Sequence changes in an antibody Fv against stage III sporulation protein AB

The target is stage III sporulation protein AB from Jeotgalibacillus, and the binder is an antibody Fv made of a heavy-chain and a light-chain variable domain.

Target sequence: MFSFGAACIILSFTLEGMRRASLLIRRRQLLLECVRLCKWMEREAVDRRATISEMVTLQKERESLLSDFLTQIENEIAEKSFDQVWKETVSTHSTFSCLSKEDTKWVEKISHAFNHIQLESLEKELKFITSGLQSAYDNACDNEGKFVKIYRTLGFITGLIAVLLLI

Starting binder, the first template: VH: QVQLQQSGAELVKPGASVKLSCKASGYTFTSYYMNWVRQRPEQGLEWIGWINPNNGRTQYNEKFKGKATLTTDTSSSTAYMQLSRLTSEDSAVYFCARAYLVDPFDYWGQGTLVTVSA VL: DIVMTQSPATLSVTPGDRVSLSCRASQSVYDYLHWYQQKSHESPRLLIKYATTLVSGIPSRFSGSGSGSDFTLSINSVEPEDVGVYYCQNAYDAPYTFGAGTKLELK

The predicted pose of the binder on its target:
Amino acid sequence: MFSFGAACIILSFTLEGMRRASLLIRRRQLLLECVRLCKWMEREAVDRRATISEMVTLQKERESLLSDFLTQIENEIAEKSFDQVWKETVSTHSTFSCLSKEDTKWVEKISHAFNHIQLESLEKELKFITSGLQSAYDNACDNEGKFVKIYRTLGFITGLIAVLLLI
Amino acid sequence: QVQLQQSGAELVKPGASVKLSCKASGYTFTSYYMNWVRQRPEQGLEWIGWINPNNGRTQYNEKFKGKATLTTDTSSSTAYMQLSRLTSEDSAVYFCARAYLVDPFDYWGQGTLVTVSA
Amino acid sequence: DIVMTQSPATLSVTPGDRVSLSCRASQSVYDYLHWYQQKSHESPRLLIKYATTLVSGIPSRFSGSGSGSDFTLSINSVEPEDVGVYYCQNAYDAPYTFGAGTKLELK
């Protein structure tokens, strides 16, 4: 009875540590895809004068971390403005659960850039957002390098300590 | 015309260090990451790491932490890789390769042969 | 580390053949997979980015397909200048590992 309970406690803390480590990896990967998307949208909107609908349609056919998110955007854009759909979906969609609030604000700004009438203003805003997302990506790489092993190890060790305190 | 010109071949003794260079031209050096790749005979390509010349941040393959150190000199548009404590296992061709932010490697240097021999 | 397994190791072909090169990842990499070509005594050249996107300036006889963990580089009609080694690269998770390569050679 006690040894089985001890094993469950250790397993629970170990799994939580592994979950936190996985979030760091997922954050980096998603920020990378967001940088790619923002950069791609700049080229399509500024150089090719692509519409928002054309860009979302082209991007959803890629199998990427953003596929489910972009499918939801495409489905809702006919009923609401792009800015409204984008911001609401970014704030609620499970794809972005691994991002910090600051990271999420950068992703939300992408749709605001398309409120600019002039292409020069649109281009400047998208370059600014890409730079912010790249900085977040660099930070995510650093955090992953520092903390992934620590979270995995601390989950197990914390579980051991918790068991010892109950005895 | 984007060009990455790497330094010439190196012949070094075990235990020594070497510093390889990759001089960039034809583009804005600080706008692109510089990646380094090792190619050993019969072992294919190995990613070593990247450096962002704009802020000096790096990411390394764990295998190369402590072996490779990436730096840049933005005034000369040159990326450097220092390899320390060389062994015969480090004999290879080393490439630099450019990436626009997080894009794949679109332009490569010609490679630098490093030979570690007693 | 994500292991990239390429097959076959060597593929002997006749000009005009349609060929397919396989790359398998040890875990899902979604579409974060790139293909490079390396000819004898040259640096690698980017062919396909993000599994399926043909790079500007690369002949249309090259195409990429797949997602997740199974990927294929196809050459619709092999030409003599296509001889070389083809590498796939994981771009999903560091380290950004390459496969061992597939050597394409003429019979």

Every structure and every outcome described here is computed by a structure prediction model; no assay has measured any of them. Antibody residues are numbered sequentially along each chain.

The first design carries two substitutions, heavy-chain Tyr33Trp and light-chain Asp93Glu. Taken together, they appear to disfavor binding in the prediction, and the template stays as it was. In the template, heavy-chain Tyr33, in CDR-H1, packs against target Tyr137 and hydrogen-bonds to target Asp138. Light-chain Asp93, in CDR-L3, forms a salt bridge with target Arg28 but also lies near the like-charged target Glu144. Neither new side chain is placed with confidence. Trp is bulkier than Tyr and lacks its hydroxyl, which may cost the contact with Asp138, but the pair does not show which substitution does the harm.

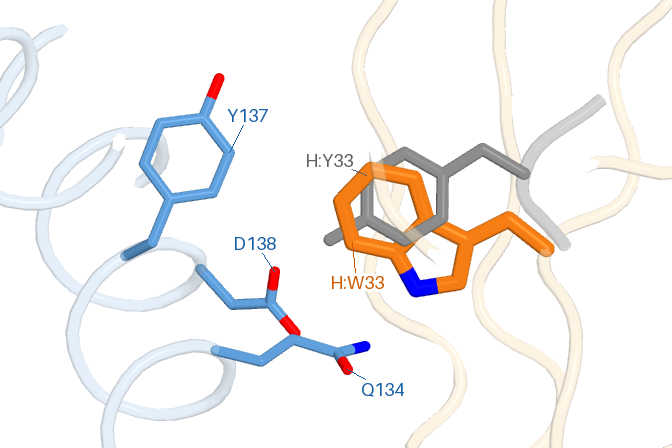
Close-up of heavy-chain Tyr33Trp, with the old side chain in gray, the new one in orange, and target residues Gln134, Tyr137 and Asp138 in blue. Here and below, any dashes link polar atoms that lie close in one sampled model; the discussion ignores those that don't recur across predictions.

The next design carries light-chain Tyr32Ala. In comparison to the template, it shows a predicted loss of affinity for the target and is set aside. Tyr32, in CDR-L1, hydrogen-bonds to target Glu33 and packs on Glu33 and Arg36. The model gives no reliable position for Ala32. Alanine has neither the ring nor the hydroxyl, so the likely reason is that it can replace neither kind of contact.

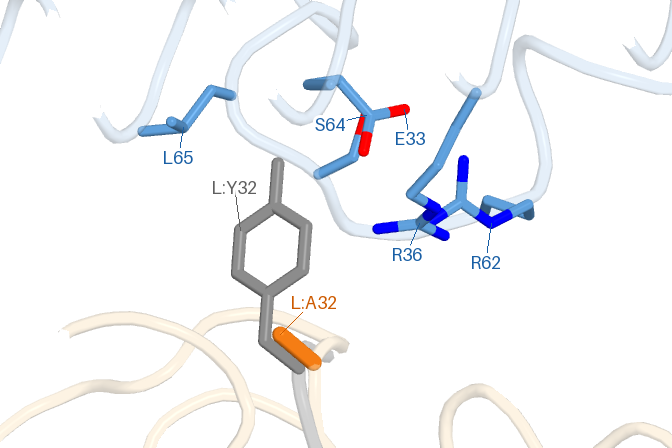
Close-up of light-chain Tyr32Ala, laid onto the earlier design's pose, with target residues Glu33, Arg36, Arg62, Ser64 and Leu65.

Change: light-chain Tyr30Phe with light-chain Tyr32Val. Predicted effect on the binder's hold on the target: looser, so the template is kept. Both residues belong to CDR-L1. Tyr30 packs on target Ser64 and Leu65, while Tyr32 makes the contacts with Glu33 and Arg36 already described. Neither replacement is confidently placed. Val32, like Ala32, lacks the aromatic ring and the hydroxyl, which may account for some of the loss; the part played by Phe30 cannot be separated.

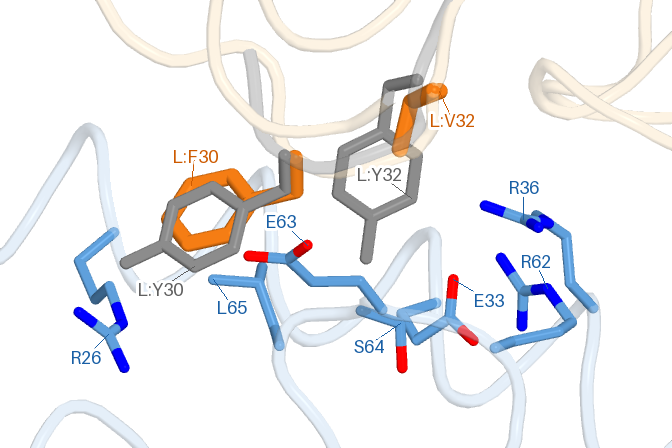
Close-up of light-chain Tyr30Phe and Tyr32Val, laid onto the earlier design's pose, with target residues Arg26, Glu33, Arg36, Arg62, Glu63, Ser64 and Leu65.

Think of light-chain Tyr30Gln as a large predicted upgrade to binding. It becomes part of the template. Where Tyr30 packs on target Ser64 and Leu65, the side chain of Gln30 hydrogen-bonds to target Arg62 and to the backbone of target Glu63. A polar side chain plausibly suits this polar loop better than an aromatic one. The rest of the interface shifts too: heavy-chain Tyr33 now packs on target Asp138 and the backbone of light-chain Tyr92 hydrogen-bonds to target Arg36, while heavy-chain Tyr100 loses its packing on target Lys39, heavy-chain Val102 its packing on target Tyr137, and light-chain Tyr32 its hydrogen bond to target Glu33.

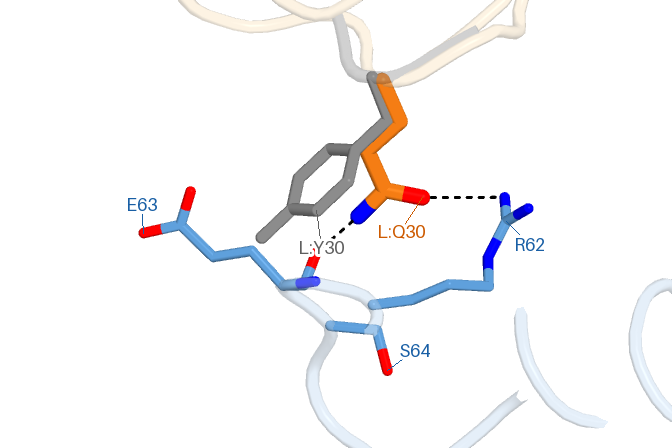
Close-up of light-chain Tyr30Gln, with the old binder laid onto the new pose and target residues Arg62, Glu63 and Ser64 drawn.

Basically, heavy-chain Tyr33Phe pushes predicted binding sharply downward, and the template does not change. Tyr33 now hydrogen-bonds to target Gln134 and Asp138 and packs on Asp138. Phe33 has no dependable placement. Because phenylalanine keeps the ring and lacks only the hydroxyl, the lost hydrogen bonding is the likely cause.

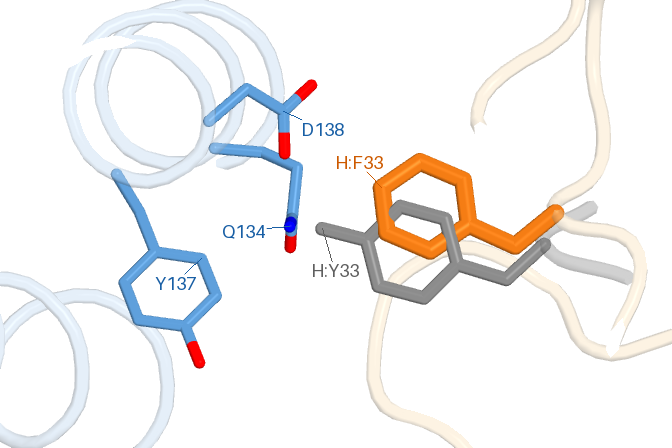
Close-up of heavy-chain Tyr33Phe, with target residues Gln134, Tyr137 and Asp138.

Heavy-chain Arg57Phe, binding outlook: likely positive, and the substitution is carried forward. Arg57, in CDR-H2, packs on target Asp138 and Asn139. Phe57 keeps both contacts and adds target Asp142, while light-chain Tyr32 loses a hydrogen bond to target Arg62. The wider contact may help, but it is a thin explanation, since the exchange also removes a positive charge from beside two acidic residues.

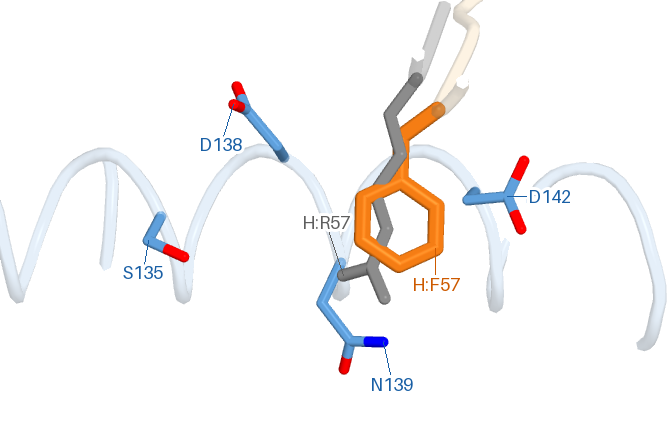
Close-up of heavy-chain Arg57Phe, with target residues Ser135, Asp138, Asn139 and Asp142.

Taken on its own, light-chain Tyr32Glu appears to disfavor binding strongly in the prediction, so Tyr32 remains. In the current template that tyrosine packs on target Arg36. Glutamate might be expected to suit a basic neighbor, yet the model cannot settle where Glu32 goes. As with the smaller replacements here, the aromatic ring is gone, and the added charge does not appear to make up for it.

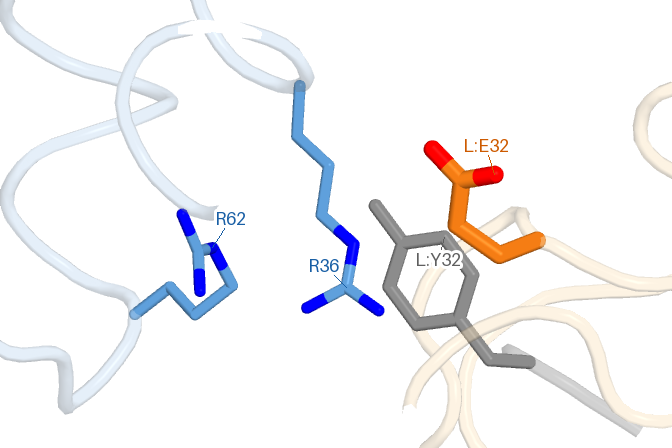
Close-up of light-chain Tyr32Glu, with target residues Arg36 and Arg62.

Another design combines heavy-chain Tyr33Phe and heavy-chain Asn52Asp. In comparison to the template, it shows a large predicted loss of affinity for the target and is not kept. Tyr33 and Asn52, the latter in CDR-H2, both hydrogen-bond to target Asp138. Here the binder adopts a different pose, in which Phe33 only grazes target Tyr137 and Asp52 makes slight contact with target Tyr137 and Cys141. Phe33 alone was already predicted to be harmful in the earlier template; Asp52 may add repulsion toward Asp138, though its share is not isolated.

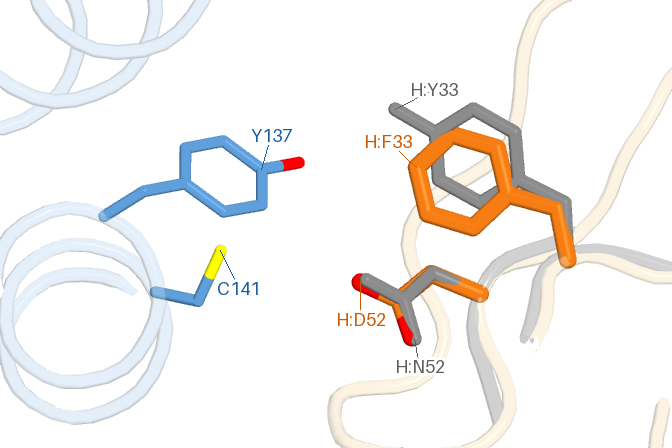
Close-up of heavy-chain Tyr33Phe and Asn52Asp, with the old binder laid onto the new pose and target residues Tyr137 and Cys141 drawn.

Change: heavy-chain Phe57Ile. Predicted effect on the binder's hold on the target: neither tighter nor looser, and Phe57 stays. Ile57 still packs on target Asp138 and Asp142 but gives up Asn139, and heavy-chain Trp50 stops packing on Asp138. The aromatic ring therefore seems unnecessary at this position.

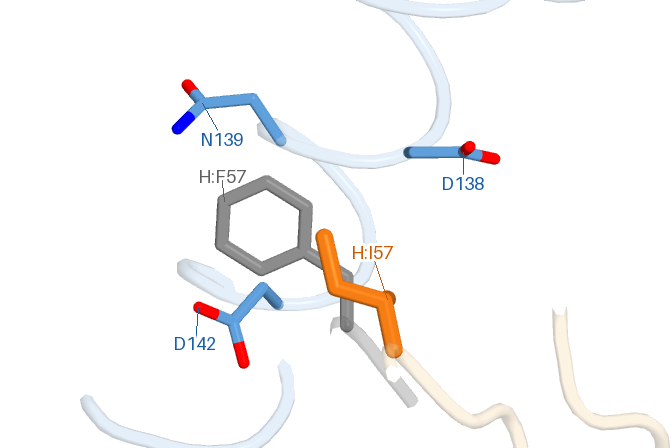
Close-up of heavy-chain Phe57Ile, with target residues Asp138, Asn139 and Asp142.

Think of heavy-chain Phe57Lys as a neutral substitution for predicted binding; the template again keeps Phe57. Lys57 packs on target Asp138 and Asp142 and forms a salt bridge with Asp142, and light-chain Asp93 gains a hydrogen bond to target Gln29. These look like useful additions, but they bring no predicted improvement, perhaps because the charge pairing only offsets the lost hydrophobic surface.

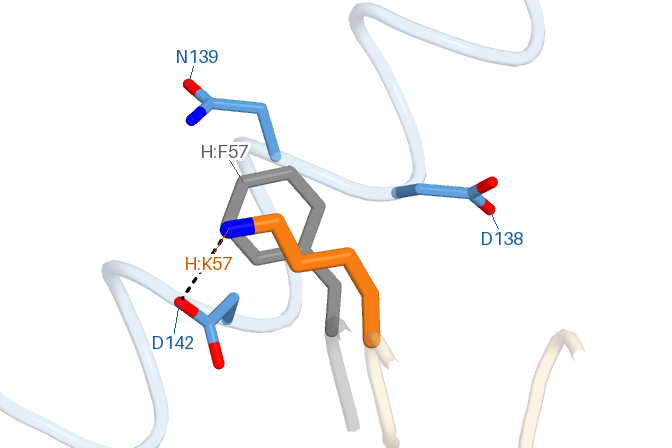
Close-up of heavy-chain Phe57Lys, with target residues Asp138, Asn139 and Asp142.

Basically, heavy-chain Asn55Gln pushes predicted binding downward, and Asn55 is retained. This CDR-H2 residue hydrogen-bonds to target Asp138. Gln55 carries the same amide group on a longer side chain, but it loses that bond and merely brushes target Ser135. The extra length is the probable problem.

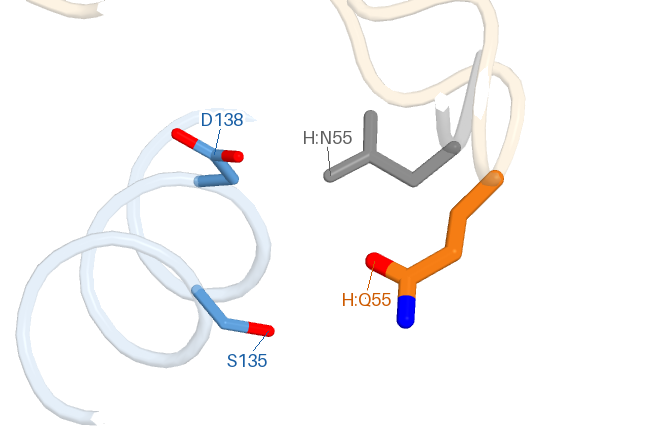
Close-up of heavy-chain Asn55Gln, with target residues Ser135 and Asp138.

Heavy-chain Gln59Thr, binding outlook: likely negative, by a large margin, so the template is unchanged. Gln59, in CDR-H2, packs on target Cys141. The shorter Thr59 hardly reaches it, and heavy-chain Lys65 also loses a hydrogen bond to the backbone of target Gly145. Lost reach is a reasonable explanation, though the contacts alone look small for so large a drop.

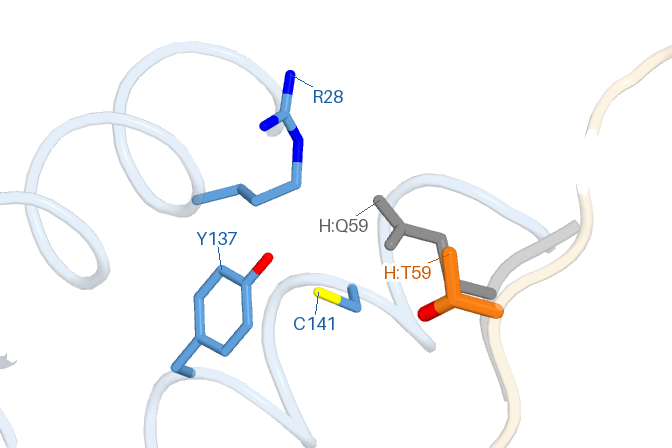
Close-up of heavy-chain Gln59Thr, with target residues Arg28, Tyr137 and Cys141.

Heavy-chain Tyr33Trp returns, now paired with heavy-chain Asn52Arg. Taken together, the two appear to disfavor binding strongly in the prediction, and neither is kept. Tyr33 and Asn52 both hydrogen-bond to target Asp138 in the template, and neither replacement is confidently positioned. Arg52 could in principle pair with that acid, but its bulk may not fit where asparagine does. The two effects remain entangled.

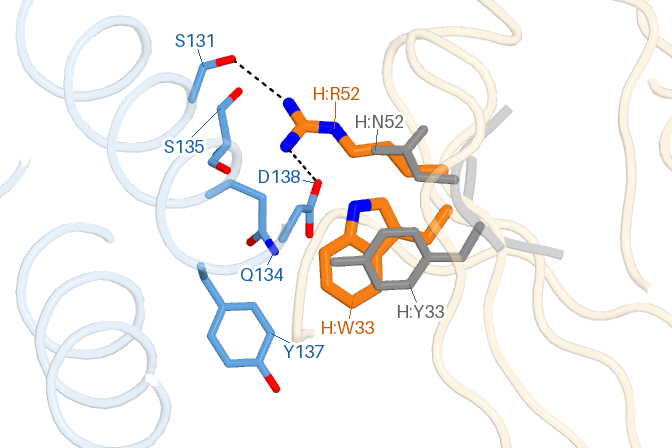
Close-up of heavy-chain Tyr33Trp and Asn52Arg, with target residues Ser131, Gln134, Ser135, Tyr137 and Asp138.

The next design carries heavy-chain Phe57Asn. In comparison to the template, it shows a predicted loss of affinity for the target, and Phe57 remains. Asn57 packs on target Asp138 and Asp142 and even gains a hydrogen bond to Asp138. The local contacts therefore do not explain the loss. Elsewhere, heavy-chain Lys65 loses its hydrogen bond to the backbone of target Gly145, which may contribute.

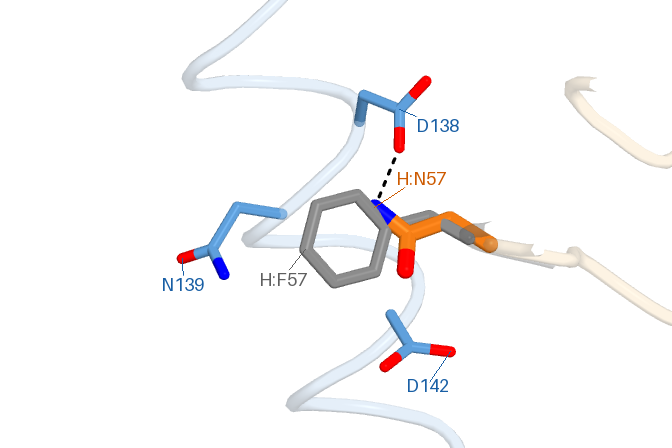
Close-up of heavy-chain Phe57Asn, with target residues Asp138, Asn139 and Asp142.

Change: heavy-chain Asn52Arg with light-chain Ala91Asp. Predicted effect on the binder's hold on the target: much looser, and the template stands. Asn52 hydrogen-bonds to target Asp138, while Ala91, in CDR-L3, uses its backbone to hydrogen-bond to target Arg36. Neither new residue is reliably placed. Arg52 is again present in a poor prediction, and its size may again be at fault, but the share due to Asp91 is unknown.

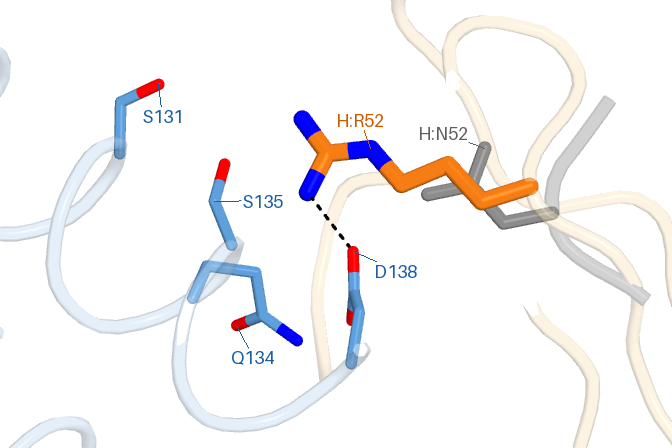
Close-up of heavy-chain Asn52Arg, with target residues Ser131, Gln134, Ser135 and Asp138.

Think of heavy-chain Phe57Ser with heavy-chain Tyr100Asn as a predicted upgrade to binding; both enter the template. Ser57 packs on target Asp138 and hydrogen-bonds to target Asp142. Tyr100, in CDR-H3, has no steady contact with the target beforehand, whereas Asn100 packs on target Gln134. Around them, heavy-chain Trp50 moves its packing from target Cys141 to Tyr137, heavy-chain Gln59 gains a hydrogen bond to Tyr137, and heavy-chain Leu101 packs on target Val35. Heavy-chain Tyr33 loses its hydrogen bond to Gln134 and its packing on Asp138. Small polar side chains may suit this polar surface, but the credit cannot be divided between the two.

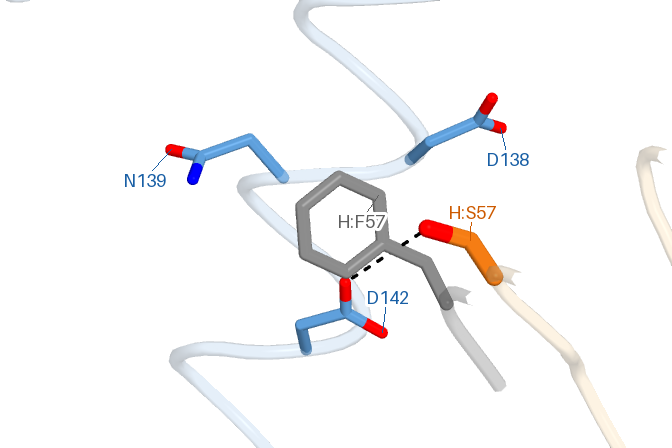
Close-up of heavy-chain Phe57Ser, with target residues Asp138, Asn139 and Asp142.

This is the best design overall, and it is predicted to bind far better than the starting binder. It differs from that binder by light-chain Tyr30Gln, heavy-chain Arg57Ser and heavy-chain Tyr100Asn.

Best binder: VH: QVQLQQSGAELVKPGASVKLSCKASGYTFTSYYMNWVRQRPEQGLEWIGWINPNNGSTQYNEKFKGKATLTTDTSSSTAYMQLSRLTSEDSAVYFCARANLVDPFDYWGQGTLVTVSA VL: DIVMTQSPATLSVTPGDRVSLSCRASQSVQDYLHWYQQKSHESPRLLIKYATTLVSGIPSRFSGSGSGSDFTLSINSVEPEDVGVYYCQNAYDAPYTFGAGTKLELK

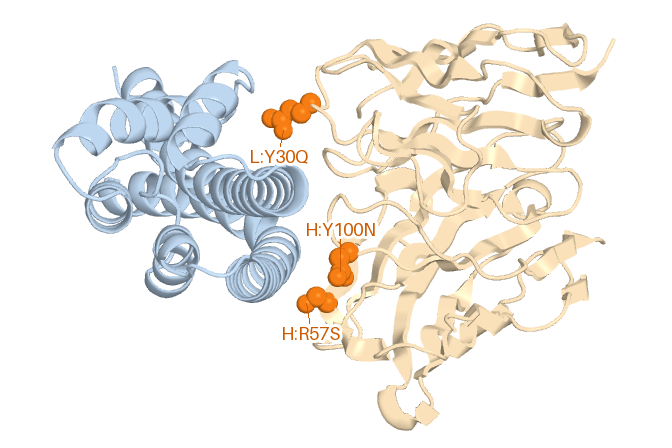
The whole final complex, with the target in pale blue, the binder in pale orange, and the side chains that differ from the start as orange spheres.

The predictions favor a binder that meets target Asp138 with neutral, hydrogen-bonding side chains. At heavy-chain position 33 they favor tyrosine: phenylalanine is harmful alone, and tryptophan appears only in poor combinations. Asparagine is favored at heavy-chain 55, where glutamine does worse, and probably at 52, although aspartate and arginine were never tried there alone. Heavy-chain 59 favors glutamine over the shorter threonine.

Heavy-chain 57 is more tolerant. Phenylalanine improves on arginine, isoleucine and lysine match phenylalanine, and asparagine is worse. Serine does well, but only alongside Asn100, so neither residue is proven separately. Contact with the acidic residues here is not a sufficient guide.

On the light chain, the predictions favor glutamine at position 30, facing target Arg62 and Glu63, and an aromatic tyrosine at 32 against target Arg36. Alanine and glutamate at 32 should be avoided, and probably valine. In the best design, heavy-chain Leu101 also packs on target Leu32, Val35, Gln134 and Tyr137, while heavy-chain Asp103 and light-chain Asp31 form salt bridges with target Lys39 and Arg43. Those three positions were never varied, so keeping a hydrophobic residue at the first and acids at the other two is a sensible default, not a tested rule.